Researcher: The target is an Hpt domain-containing protein from Desulfobacterales: MKQTITVKSKIKKFIPQFLENTKNDIELLKKSLQAKNYDEIHRNAHSMKGYAKPFGFGYLGELAAQLQQAAKDQAFEDAESLIEELDEYYDNIEIVYS

The starting antibody Fv is: VH: QVQLVQSGAEVKKPGSSVKVSCKASGYTFSKFYIHWVRQAPGQGLEWIGYIYPKYGRTEYNQKFKDKATITADESTNTAYMELSSLRSEDTAVYYCARNPPGVFYWGQGTLVTVSS VL: DIQMTQSPSTLSASVGDRVTITCSASSSVWSAHWYQQKPGKAPKLLIYTDNDFQSGVPARFSGSGSGTEFTLTISSLQPDDFATYYCHQSTIWLTTFGQGTKVEVK

Predicted starting complex, target first:
Amino acid sequence: MKQTITVKSKIKKFIPQFLENTKNDIELLKKSLQAKNYDEIHRNAHSMKGYAKPFGFGYLGELAAQLQQAAKDQAFEDAESLIEELDEYYDNIEIVYS
Amino acid sequence: QVQLVQSGAEVKKPGSSVKVSCKASGYTFSKFYIHWVRQAPGQGLEWIGYIYPKYGRTEYNQKFKDKATITADESTNTAYMELSSLRSEDTAVYYCARNPPGVFYWGQGTLVTVSS
Amino acid sequence: DIQMTQSPSTLSASVGDRVTITCSASSSVWSAHWYQQKPGKAPKLLIYTDNDFQSGVPARFSGSGSGTEFTLTISSLQPDDFATYYCHQSTIWLTTFGQGTKVEVK
């Protein structure tokens, strides 16, 4: 199911790079999870939390914030489910410019 | 794409049990929590508990800890909730929902009616 | 545990009205999410943050807020919008719904 995200037209030119960076971060998270590298998961989630909301990606920011906490707690199942949700969310986003 | 299909309505007598099924499709069943929520007639939504199917880990609302048992079968992508010692107060529509945080994909609901 | 309290419990409104529903959390949460429910139907997700929408949600719906206070606004109420609205907060292991706000015909 597609998730519609309203993004301000004034930042439209930055969106392709933002999406590519997000994809790369999700792939890094998958690798870090397999290695149980919670420090890397925490650092990556922190970065994603920081850049998501200003671009209008509030749900991405929410997932990243919860993933940061799961990494801090070393909660493998929570981190696993959150990374799976990040991957699904990314594959299903639809952007509408305002 | 994500779809949760629940078993049909049940009419039960007080003191009996019921097992509601929730068959999932369109996603990786084992890695998403399945929650159960109920809604009694004219009432709001009430969370019952969840299961993480990959490891079978459950948590329950304290109110339902002695009432509900949640299980999952990865081979059929199906979650189950069994309600025991049914009372008339357990008459409600029961929903399963897949919950990544903030987003519930809901089953169609299963009406369980408890009457003598 | 986090409690979500909605206000008002019932709201009488006419087509074309601006409708605002509030939700207060007992402690700070990252975001609140909003569901619409019509009789005999499962809840439908409208908004899962302040600007992320389920596909097909009309532009007249908006969400805002942070910390402990969140609002759902319908800028111009339509006949299809008479329903019960729930705010919601969850982690992947725990979920809390508000008690609901029924928006009904004035």

Where does it sit?

Modeller: Mostly on a helical, acidic surface. VH faces Glu77 through Glu88, while VL covers Tyr59, Glu62, Gln66 and the N-terminus. Antibody residues carry VH or VL and are numbered sequentially along each chain; the others are the target's. Every structure and outcome here is computed, with nothing measured in a lab.

Researcher: VH Pro101 in CDR-H3 touches Leu63 and Gln66, and its backbone hydrogen-bonds to Tyr59. What does P101F do?

Modeller: Computed binding goes down. The ring keeps those contacts and also rests on Tyr59, while VH Lys31 leaves Glu80. The contacts offer no clear cause.

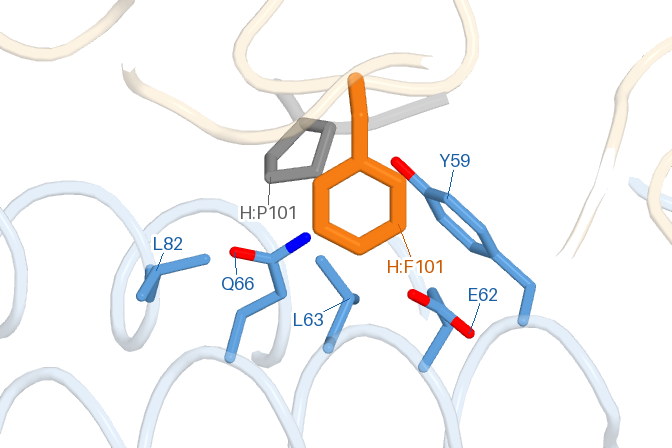
VH P101F near Tyr59, Leu63 and Gln66, with the old side chain gray, the new one orange and target residues blue. In every panel, a dashed line is a polar contact in that particular model; the discussion ignores those that don't recur across predictions.

Researcher: VL Ser90 in CDR-L3 makes a backbone hydrogen bond to Gln66. How does S90D fare?

Modeller: It is predicted to bind far worse, and no reliable complex emerges. Aspartate probably brings negative charge too close to Glu62.

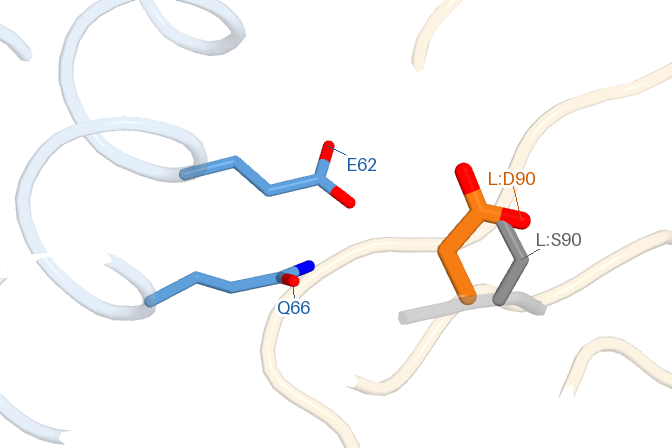
VL S90D laid onto the parent's pose, by Glu62 and Gln66.

Researcher: What about R98Y in CDR-H3? VH Arg98 forms salt bridges with Glu85 and Glu88.

Modeller: That mutant comes out far behind in the prediction, with its placement uncertain. A neutral tyrosine cannot balance two carboxylates, which likely explains the drop.

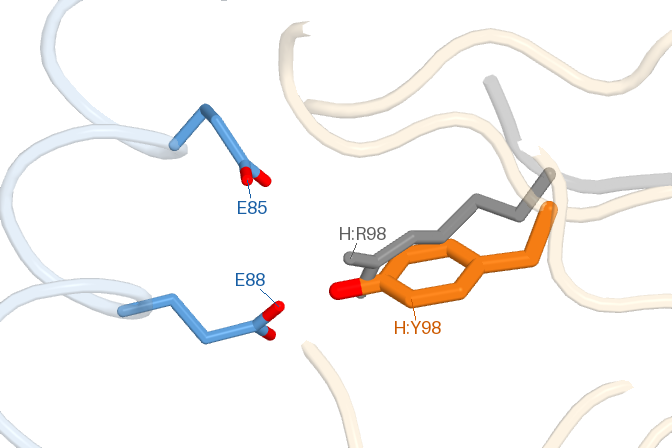
VH R98Y laid onto the parent's pose, by Glu85 and Glu88.

Researcher: VH Tyr55 in CDR-H2 lies against Glu77. And with Y55N?

Modeller: The swap is computed to be highly unfavorable, leaving no dependable pose. Asparagine may be too small to cover the glutamate as the ring does.

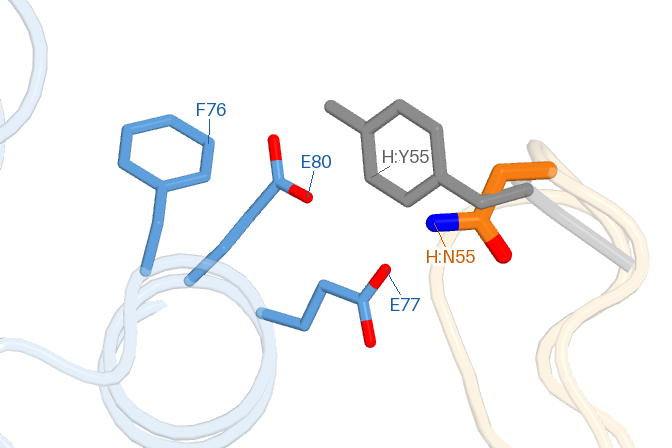
VH Y55N laid onto the parent's pose, by Phe76, Glu77 and Glu80.

Researcher: VH Lys31 in CDR-H1 touches Glu80, pairs with Glu84 and hydrogen-bonds to Ser81 through its backbone. What happens with K31N?

Modeller: Computed binding goes down sharply, and the Fv finds no convincing position. Asparagine could keep the backbone bond, so the lost charge and reach are the likelier causes.

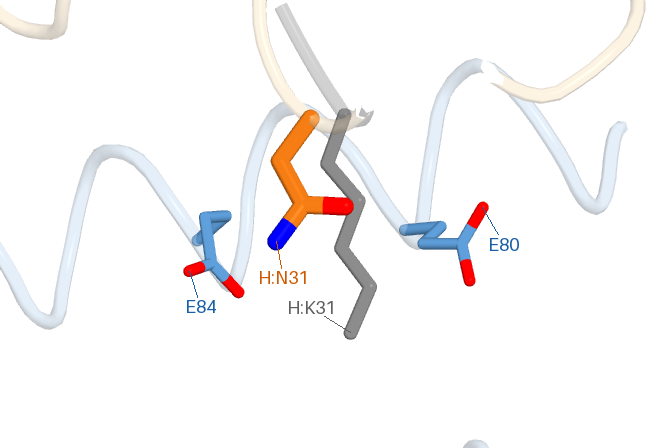
VH K31N laid onto the parent's pose, by Glu80 and Glu84.

Researcher: Now take VH F32T with VL Y48V. VH Phe32 in CDR-H1 covers Glu84 and Glu85. VL Tyr48, a framework residue, touches Tyr59 and hydrogen-bonds to Gln3.

Modeller: The pair is predicted to bind far worse and gives no trustworthy structure. Both swaps shrink an aromatic contact, and either or both could be responsible.

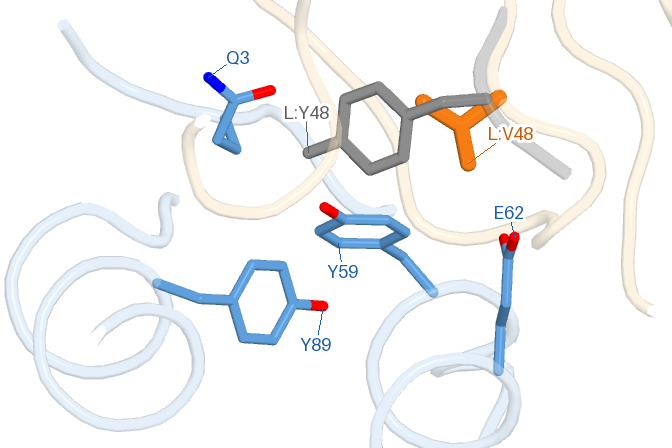
VL Y48V laid onto the parent's pose, by Gln3, Tyr59 and Glu62.

Researcher: And VL Y48D alone, replacing that same ring beside Gln3 and Tyr59?

Modeller: It also comes out far behind in the prediction, without a settled pose. Like valine, aspartate lacks the ring that presumably supports Tyr59, and it adds an acid near Glu62.

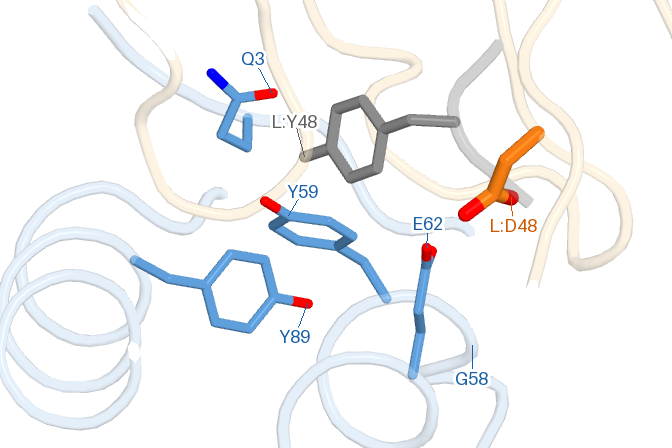
VL Y48D laid onto the parent's pose, by Gln3, Tyr59 and Glu62.

Researcher: Back at VH Pro101, against Tyr59, Leu63 and Gln66, what does P101R give?

Modeller: Computed binding goes down steeply, and the docking is unresolved. Although the target is acidic, this spot is lined by Tyr59, Leu63 and Leu82, probably a poor place to bury a charge.

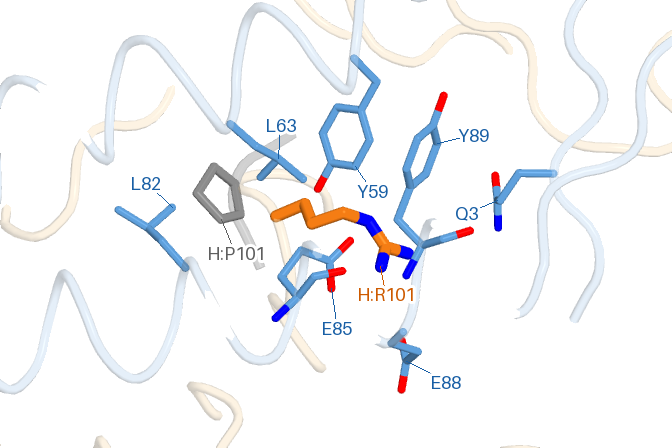
VH P101R laid onto the parent's pose, by Tyr59, Leu63, Leu82 and Glu85.

Researcher: VL Trp93 in CDR-L3 rests on Asp78. How about W93F?

Modeller: This mutant is predicted to bind better and becomes the parent sequence. VL Phe93 makes no consistent target contact, VL Ser55 gains a backbone hydrogen bond with Lys2, and VH Arg57 loses its salt bridge to Asp78. The smaller ring may let the Fv settle differently, but the contacts don't establish that.

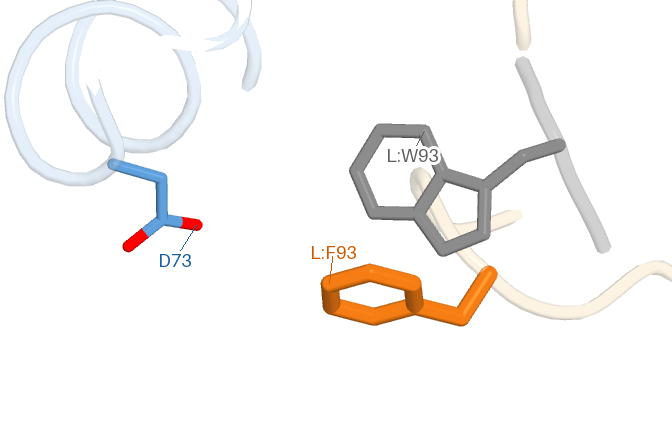
VL W93F near Asp73, with the old binder laid onto the new pose.

Researcher: On that parent, what does VH P100V do? This CDR-H3 proline touches Glu85.

Modeller: Computed binding stays about level, so the proline remains. Valine reaches Ser81 and Leu82 as well as Glu85, but the extra contact brings no evident benefit.

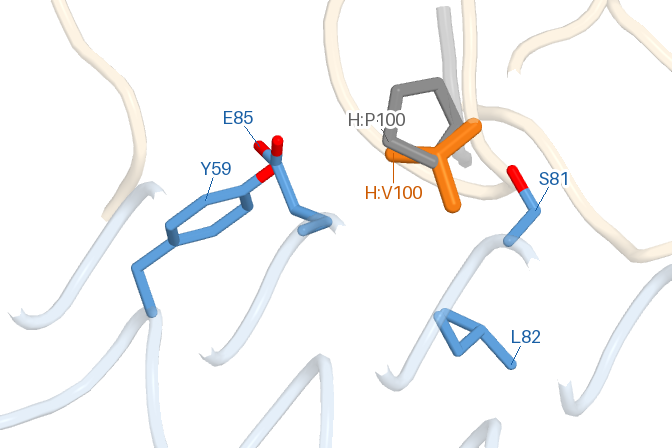
VH P100V by Ser81, Leu82 and Glu85.

Researcher: VH Pro101 now sits against Gln66 and Leu82. What does P101F do in this setting?

Modeller: It is computed to be strongly unfavorable. The ring touches Tyr59, Leu63, Gln66 and Leu82, but VH Lys31 leaves Glu80 and VH Arg57 trades Glu77 for Asp78. With these neighbors, its bulk may shift the other loops.

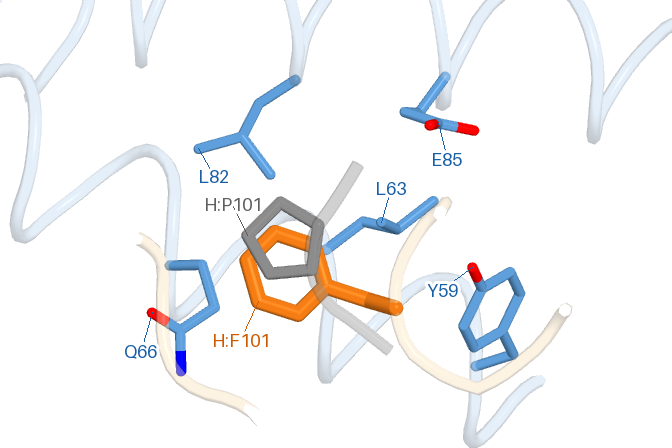
VH P101F by Tyr59, Leu63, Gln66 and Leu82.

Researcher: And VH F32H, where the phenylalanine lies over Glu84 and Glu85?

Modeller: It probably comes out behind in the prediction, though that is uncertain. Histidine keeps both contacts and hydrogen-bonds to Glu85. That bond may not repay the cost of shielding a more polar ring from water.

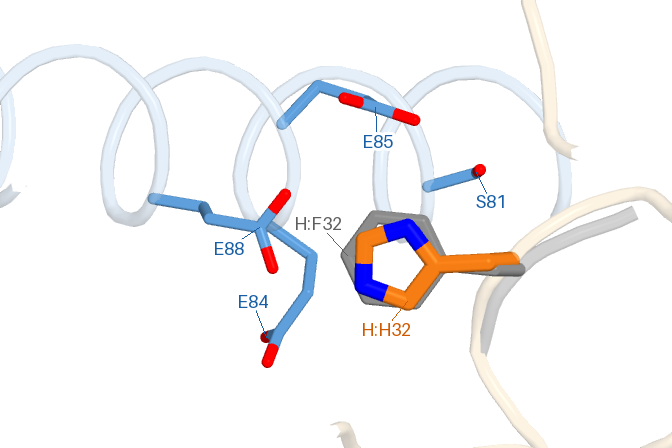
VH F32H by Glu84, Glu85 and Glu88.

Researcher: VH Thr28 in CDR-H1 only grazes Glu84. What about T28R?

Modeller: Predicted binding is essentially unchanged, and the swap is not kept. Arginine forms salt bridges with Glu84 and Asp87, while VL loses some packing on Met1, Gln3 and Gly58. The changes may cancel, or salt bridges at the rim may be worth little.

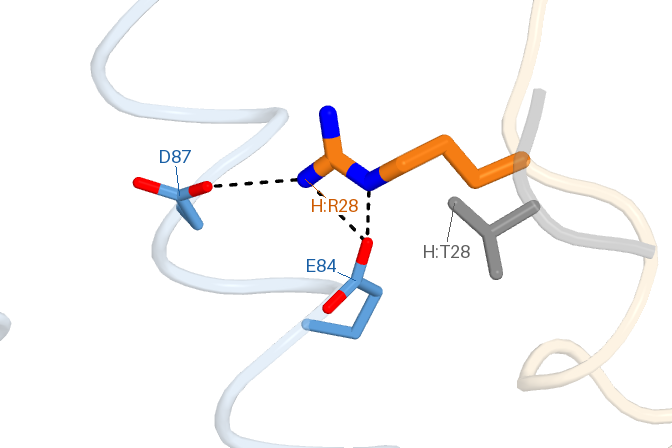
VH T28R by Glu84 and Asp87.

Researcher: VL Asp52 in CDR-L2 touches Tyr59 and hydrogen-bonds to its backbone. How does D52E compare?

Modeller: The prediction is about even, so aspartate stays. Glutamate touches Ile5 and Tyr59 and bonds to Tyr89 instead, apparently exchanging one hydrogen bond for another.

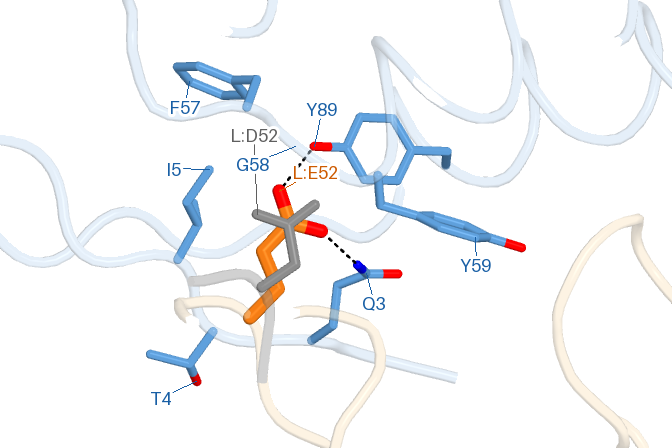
VL D52E by Ile5, Tyr59 and Tyr89.

Researcher: Consider VH P101F with VL S90G. The proline touches Gln66 and Leu82, and the serine's backbone bonds to Gln66.

Modeller: Together they are predicted to bind worse than the parent sequence. The ring meets Tyr59, Glu62 and Gln66, the glycine only skims the target, and VL His33 loses its hydrogen bond to Glu62. Whatever room glycine makes seems insufficient to offset these losses.

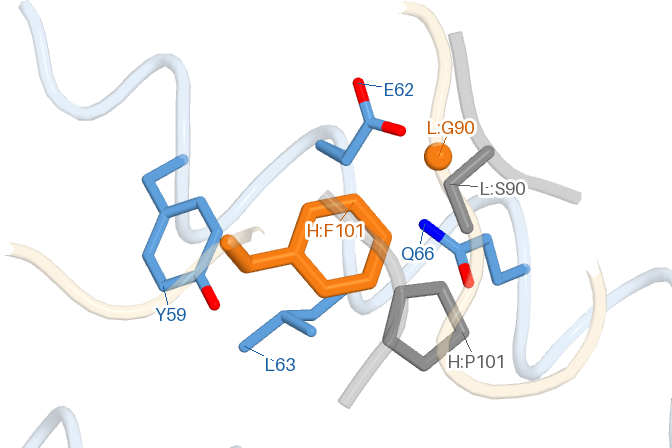
VH P101F and VL S90G by Tyr59, Glu62 and Gln66, with the old binder laid onto the new pose.

Researcher: And VH P101F with VL I92L? The proline has those same contacts, and the CDR-L3 isoleucine touches Asp78.

Modeller: Computed binding goes up, and both swaps enter the parent sequence. VH Phe101 rests on Gln66 and Leu82. VL Leu92 spans Gln66, Gln69, Ala70 and Asp78, and its backbone hydrogen-bonds to Gln66. Since P101F alone is unfavorable, leucine probably matters, perhaps because its different branching fits the helix better. With no I92L-only mutant, whether the ring helps is unknown.

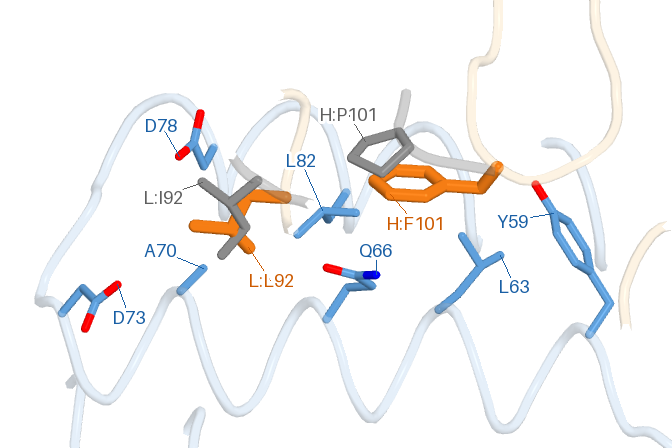
VL I92L and VH P101F by Gln66, Ala70, Asp78 and Leu82.

Researcher: In this parent, VL Gln54 in CDR-L2 just brushes Gln3. What does Q54E do?

Modeller: It comes out far behind in the prediction, with no credible pose. So light a contact doesn't explain that, though added negative charge may suit this acidic target poorly.

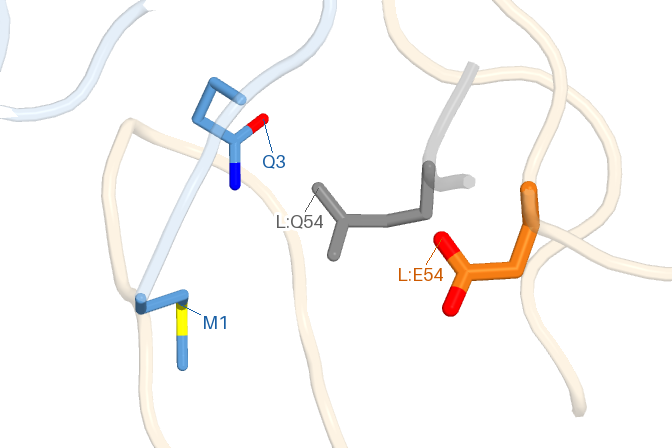
VL Q54E by Met1 and Gln3.

Researcher: Which design is best overall?

Modeller: The one carrying VH P101F, VL I92L and VL W93F. It is predicted to bind far better than the start, with moderate confidence in the interface. Here VL Phe93 does touch the target, at Asp78, Ser81 and Leu82.

Its sequence is: VH: QVQLVQSGAEVKKPGSSVKVSCKASGYTFSKFYIHWVRQAPGQGLEWIGYIYPKYGRTEYNQKFKDKATITADESTNTAYMELSSLRSEDTAVYYCARNPFGVFYWGQGTLVTVSS VL: DIQMTQSPSTLSASVGDRVTITCSASSSVWSAHWYQQKPGKAPKLLIYTDNDFQSGVPARFSGSGSGTEFTLTISSLQPDDFATYYCHQSTLFLTTFGQGTKVEVK

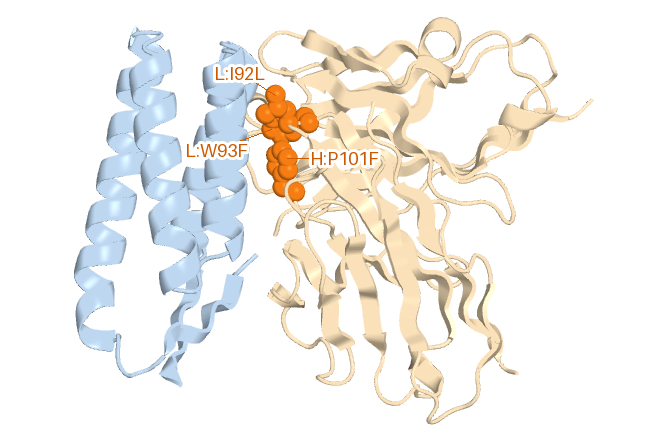
The final complex, with the target pale blue, the binder pale orange and the changed side chains as orange spheres.

Researcher: So what does this target want from a binder?

Modeller: The predictions favor positive charge at VH Lys31 and VH Arg98, facing Glu84 and Glu88. VH Lys54 and VH Arg57 also pair with acids, though neither is varied here. Aromatic rings appear to suit VH Tyr55 over Glu77, VL Tyr48 against Tyr59 and, less certainly, VH Phe32 over Glu84 and Glu85.

Between Gln66 and Leu82, the predictions favor a matched nonpolar set: VL Leu92, VL Phe93 and VH Phe101, that last ring only alongside the leucine. They disfavor new acids at VL positions 48, 54 and 90, arginine at VH position 101, and small replacements for the contacting tyrosines. Extra contacts alone, even salt bridges at the rim, need not improve computed binding.